# Side-chain replacements in a nanobody against a putative pterin-4-alpha-carbinolamine dehydratase

The target was a putative bacterial pterin-4-alpha-carbinolamine dehydratase, with the sequence: MPETLNPQQFNDLDNWDVDEKGQKISRSFKFKDFKEAWAFMSKCADYAEKMDHHPEWSNVYNKVEVTLTTHDAGGLTQKDLHLAQAMNSFSG

The starting nanobody, numbered sequentially along its chain, was: QVQLQESGGGLVQPGGSLRLSCAASGLIDDILSMSWYRQAPGKERELVATTFVEFGATQYADSVKGRFTISRDNAKNTVSLQMNSLKPEDTAVYYCNLWDKFRGKVDQYWGQGTQVTVSS

All structures and binding effects described here are computed estimates that would need confirmation by experiment.

## F52R and T58S

Next to the starting design, the first lead, the F52R/T58S variant was predicted to bind far worse. In the binder's CDR2, F52 had rested against target Y47, Q85, A86, S89 and F90, while the backbone of T58 hydrogen-bonded to S89. The variant could not be placed reliably on the target. A long, charged arginine may have suited this partly hydrophobic patch poorly, but its effect could not be separated from that of T58S.

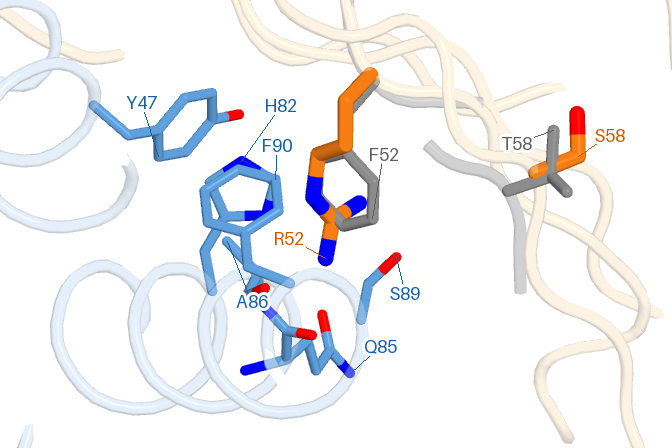
F52R and T58S near target Y47, A86, S89 and F90, with the variant laid onto the earlier design's pose, old side chains in gray, new ones in orange and target residues in blue. Only one of the repeated predictions is pictured each time, with dashes for its possible hydrogen bonds; some don't hold up in repeat predictions, and the text doesn't count them.

## F52E

F52E alone seemed not to matter for predicted binding. The glutamate kept contact with target Y47 and F90 but not with Q85, A86 or S89, and the backbone hydrogen bond from binder T58 disappeared. Elsewhere, binder Y37 gained a hydrogen bond to target Q85, and binder A57 and Q59 met target S89 and N88. These gains may have offset the loss of the ring. The lead retained F52.

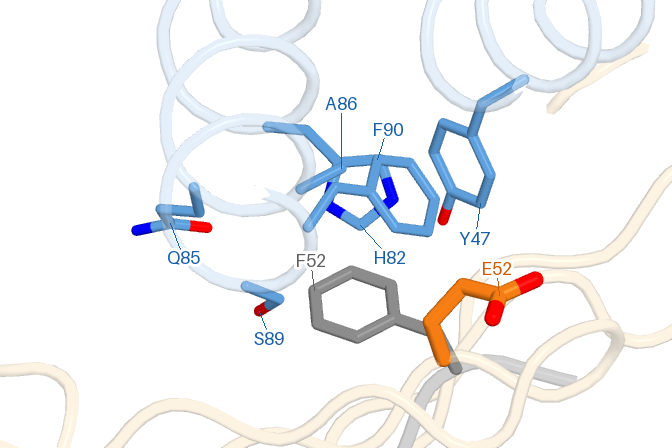
F52E with target Y47, Q85, A86, S89 and F90.

## F55N and W99F

The F55N/W99F variant looked, in the model, like a worse binder than the current lead. F55 in CDR2 had touched target K43 and F90, whereas asparagine only grazed F90. In CDR3, phenylalanine at 99 still lay against target Q78, K79 and H82 but, lacking the indole NH, lost tryptophan's hydrogen bond to H82. Binder L32 also lost its packing against target Y47. New framework contacts from Y37 and E44 apparently did not compensate, and either replacement could have caused the decline.

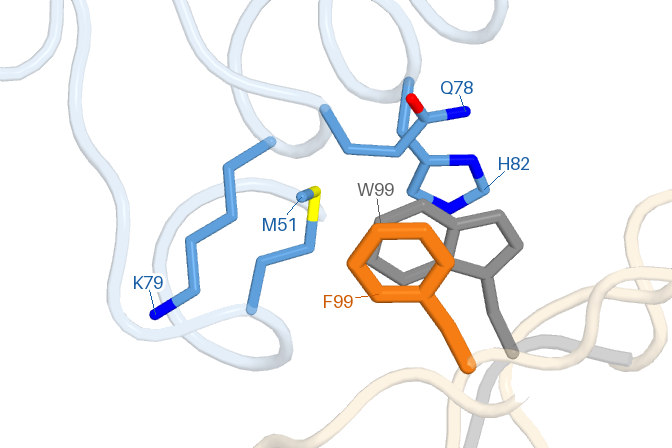
W99F with target M51, Q78, K79 and H82.

## F52L

For F52L, the computed result was a loss of binding relative to the current lead. Leucine reached target Y47, A86 and F90 but not Q85 or S89. Binder T58 lost its hydrogen bond to S89, and binder V106 its contact with target K79. Unlike glutamate, leucine brought no new contacts elsewhere, which suggested that hydrophobicity alone could not stand in for the broad phenyl ring.

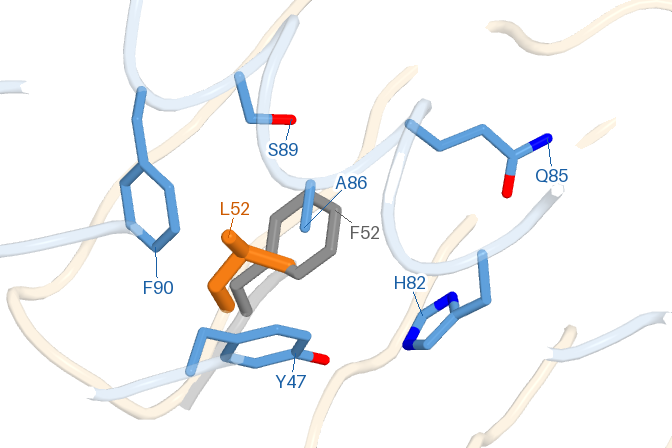
F52L with target Y47, Q85, A86, S89 and F90.

## Q59K

Q59K amounted to a neutral change in predicted binding. The CDR2 glutamine had only brushed target Q85 and S89, while lysine formed a salt bridge with D14 in a target loop. Exposed ion pairs often repay little more than the cost of shedding water and ordering a flexible side chain, as may have happened here. The replacement was not kept.

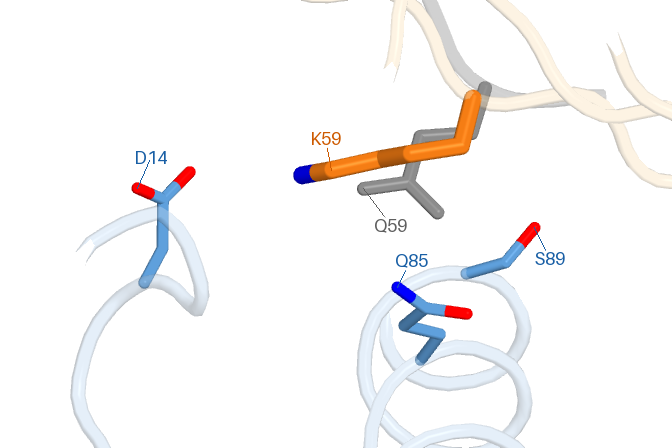
Q59K with target D14, Q85 and S89.

## L32R and F52H

The binder with L32R and F52H was expected to bind far less avidly than the current lead. L32 in CDR1 had nestled against target Y47, K50 and M51, with its backbone hydrogen-bonded to Y47, the same tyrosine that binder F52 touched. No dependable binding arrangement emerged for the variant. Making both partners of Y47 more polar, with one now positively charged near target K50, was a plausible cause, although their separate effects were unknown.

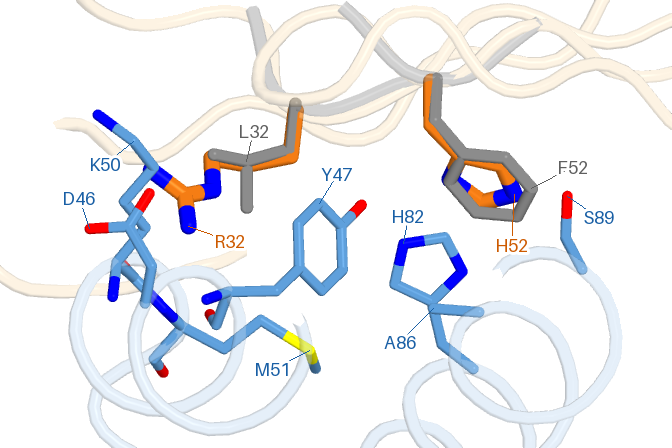
L32R and F52H near target Y47, K50, M51 and H82, with the variant laid onto the earlier design's pose.

## S33D and W99V

Compared with the current lead, the S33D/W99V variant bound far worse in the prediction. Both S33 in CDR1 and W99 in CDR3 had hydrogen-bonded to target H82, and the tryptophan had also covered Q78 and K79. The variant's position on the target was too uncertain to assign contacts. Valine could hardly span the surface of an indole, and aspartate may have crowded a charge against H82, so either might have been responsible.

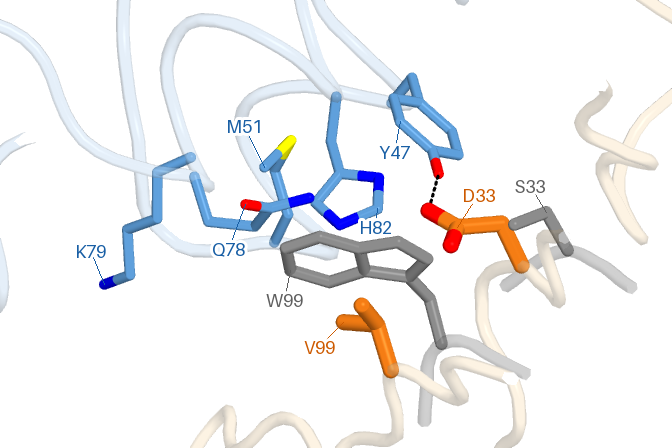
S33D and W99V with target Y47, Q78, K79 and H82.

## L32I and F52H

Together, L32I and F52H seemed to hurt predicted binding. Isoleucine at 32 still touched target Y47 and M51, but lost the K50 contact and the backbone hydrogen bond to Y47. Histidine at 52 lay against target H82 and Q85 and hydrogen-bonded to the latter, giving up Y47, A86, S89 and F90. Both replacements thus loosened the hold on Y47, which the new polar contact apparently did not make good.

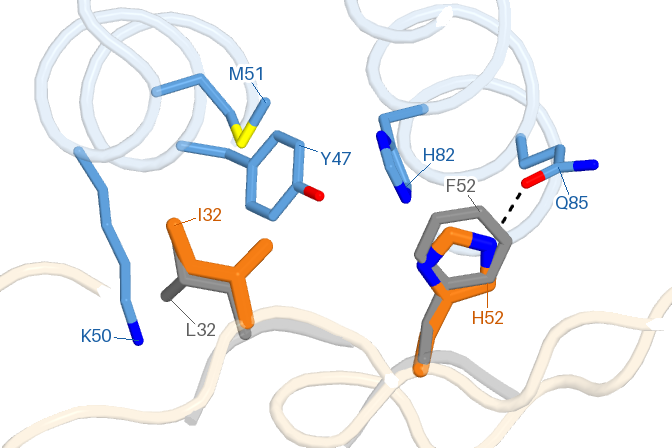
L32I and F52H with target Y47, K50, M51, H82 and Q85, with the old binder laid onto the new pose.

## S33G

The S33G variant looked like a better binder than the current lead in the calculations. Removing the CDR1 serine's side chain sacrificed its hydrogen bond to target H82, leaving only slight contact with H82 and Y47. However, binder Y37 in the framework gained hydrogen bonds to target Q78 and Q85 and settled against L81. Some CDR2 contacts lapsed, including F52 with target F90 and F55 with target K43. Glycine's small size or flexibility may have let the nanobody sit more favorably along the helix bearing H82. This variant became the lead.

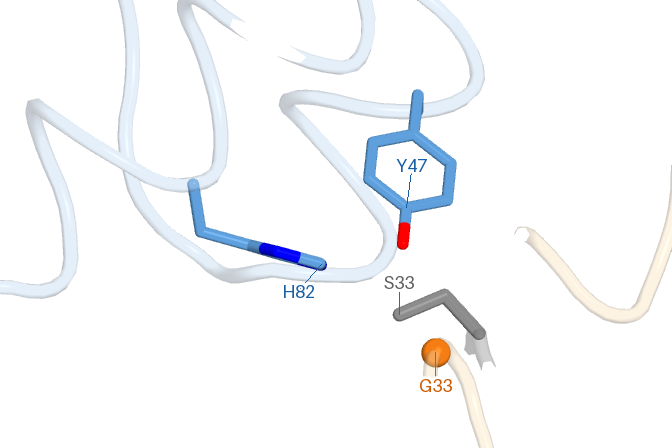
S33G with target Y47 and H82.

## A57V

When A57V was examined on this new background, the result was parity with the current lead in predicted binding. The CDR2 alanine had scarcely reached target S89, whereas valine pressed against S89 and F90, and binder F55 regained target K43. Extra nonpolar contact at this end of the interface seemed to be worth little, and alanine was retained.

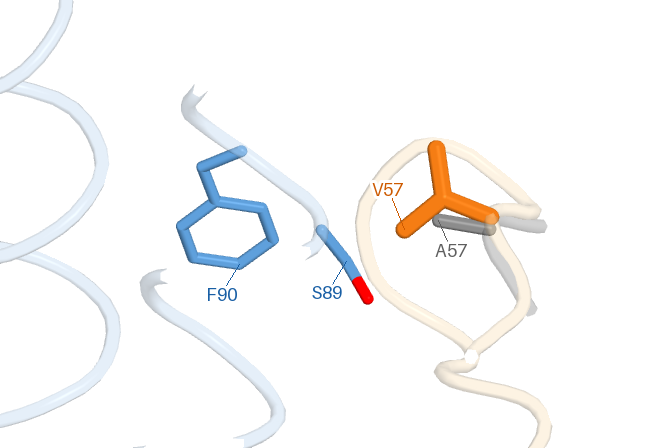
A57V with target S89 and F90.

## F52H and V106L

The combination of F52H and V106L was a large setback for predicted binding. In the lead, F52 spanned target Y47, H82, Q85, A86 and S89. Histidine hydrogen-bonded to Y47 but kept close packing only with Q85 and A86. Leucine at 106 in CDR3 touched target M51 just as valine had, and binder K101 gained a salt bridge with target D52. Reduced coverage at 52 may have contributed, but V106L could not be excluded, and the contacts did not fully explain so large a drop.

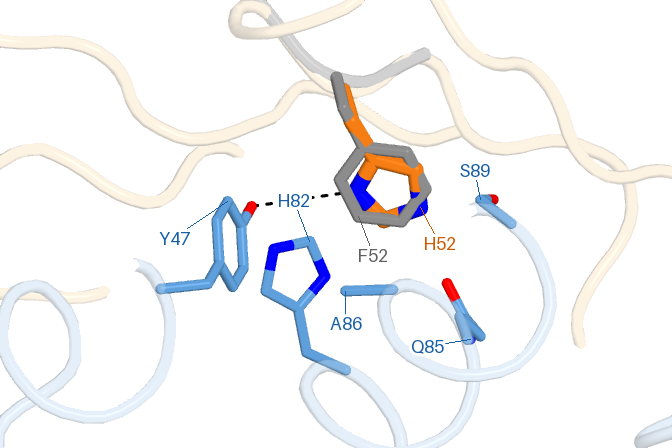
F52H with target Y47, H82, Q85, A86 and S89.

## F55S and T58I

The binder with F55S and T58I was expected to bind more avidly than the current lead. F55 had leaned on target F90, and T58 by now only skimmed S89. Neither new residue made a lasting contact with the target, so the contacts did not explain the gain. A change in the shape of CDR2 was possible, but neither replacement could be credited alone. Both were carried forward with S33G.

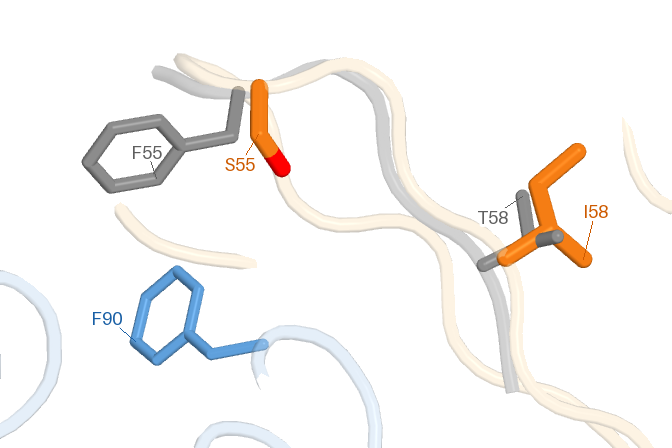
F55S and T58I with target F90.

## F52L and K101G

Set beside the current lead, the F52L/K101G variant was modelled as binding far worse. Leucine only grazed the target residues that F52 had covered. K101 in CDR3 had lain along target K50 and hydrogen-bonded to the backbone of E49 and K50, all of which glycine gave up. Binder Y37 and L47 also lost their hold on target Q85, although binder S55 gained a hydrogen bond to target S89. F52L had been unfavorable by itself in the starting design, and removing the lysine may have compounded the damage.

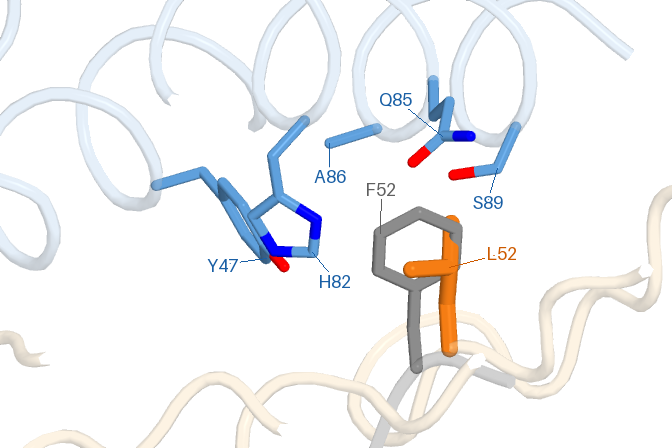
F52L with target Y47, H82, Q85, A86 and S89.

## L32I

On its own, L32I appeared to weaken predicted binding. Isoleucine kept contact with target Y47 but lost K50, M51 and the backbone hydrogen bond to Y47, much as it had lost K50 and that bond when paired with F52H. Since the two side chains are isomers, shape was the likely cause: branching next to the backbone may have shortened the reach and shifted CDR1.

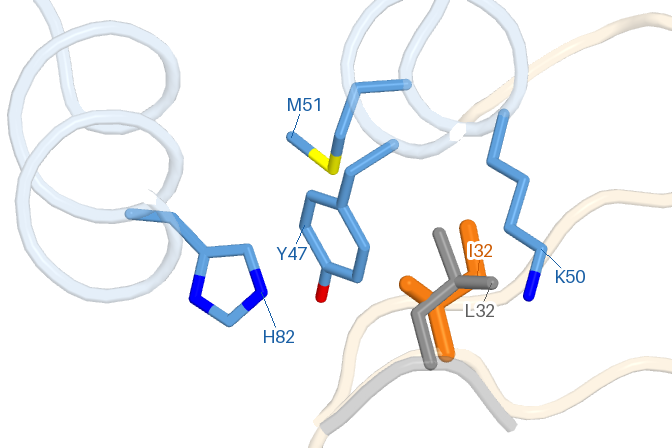
L32I with target Y47, K50, M51 and H82.

## A57E

The A57E variant looked like a worse predicted binder than the current lead. Glutamate made fuller contact with target S89 than alanine had, but gained no salt bridge or hydrogen bond. Because valine had been tolerated here, the penalty probably arose from an unpaired charge near the interface more than from added bulk.

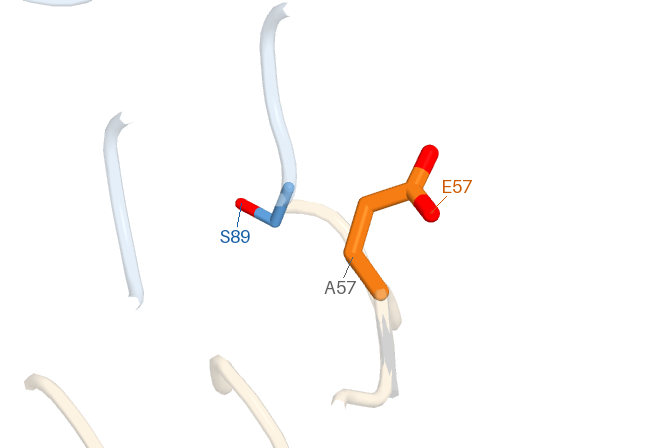
A57E with target S89.

## S35H and K101Y

For S35H with K101Y, the computed outcome was a large loss relative to the current lead. Histidine at 35 in CDR1 only brushed target H82 and Q85, adding little to serine's slight contact with Q85. Tyrosine at 101 still lay against target K50 but lost the hydrogen bonds to the E49 and K50 backbone. Binder L32 also lost its bond to target Y47 and its contact with K50, despite small additions from binder A57, Q59 and V106. As with K101G, the lysine's hydrogen bonds may have been missed, but crowding by the histidine was also possible.

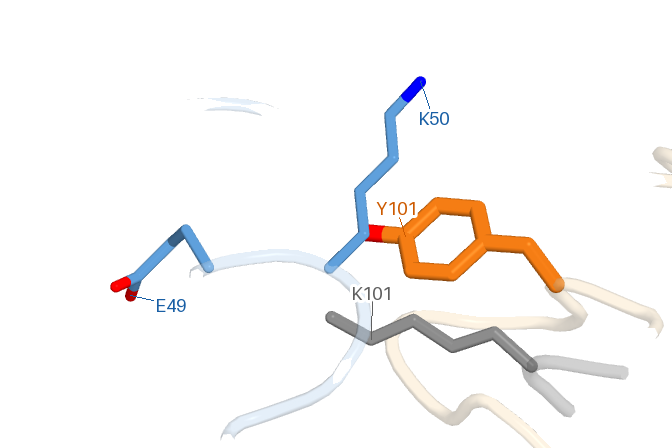
K101Y with target E49 and K50.

## The resulting design

The best design overall carried S33G, F55S and T58I. It was predicted to bind far better than the starting nanobody, with a confidently modelled interface.

Its sequence was: QVQLQESGGGLVQPGGSLRLSCAASGLIDDILGMSWYRQAPGKERELVATTFVESGAIQYADSVKGRFTISRDNAKNTVSLQMNSLKPEDTAVYYCNLWDKFRGKVDQYWGQGTQVTVSS

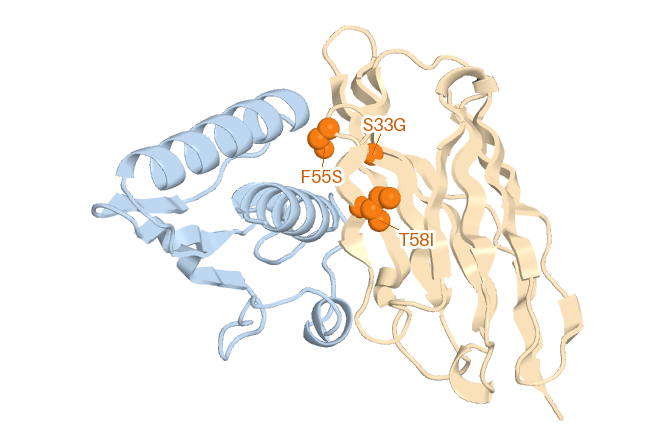
The final complex, with the target in pale blue, the binder in pale orange and the side chains that differ from the start as orange spheres.

## What the predictions favored

The interface centred on two helical stretches of the target, one bearing Y47, K50 and M51, the other running from Q78 to S89. Against the first, the predictions favored leucine at binder position 32 over its isomer isoleucine. Phenylalanine at 52 bridged both stretches, although glutamate broke even in the starting design, where new contacts formed elsewhere. Variants with leucine, histidine or arginine at 52 all fared worse, the last two only tested alongside other replacements.

In CDR3, the favored design kept a large aromatic, W99, over target M51, Q78, K79 and H82, and the long hydrogen-bond donor K101 at the backbone of target E49 and K50. Both preferences rested on double replacements. Glycine was favored over serine at 33, a change accompanied by framework Y37 engaging target Q78, L81 and Q85.

Near target S89 and F90, more contact did not improve predicted binding: S55 with I58 was favored without steady contact, and position 57 accepted alanine or valine. The predictions argued against an acidic residue at 57, against early branching at 32, and against counting on a peripheral salt bridge, such as that to target D14, for added affinity.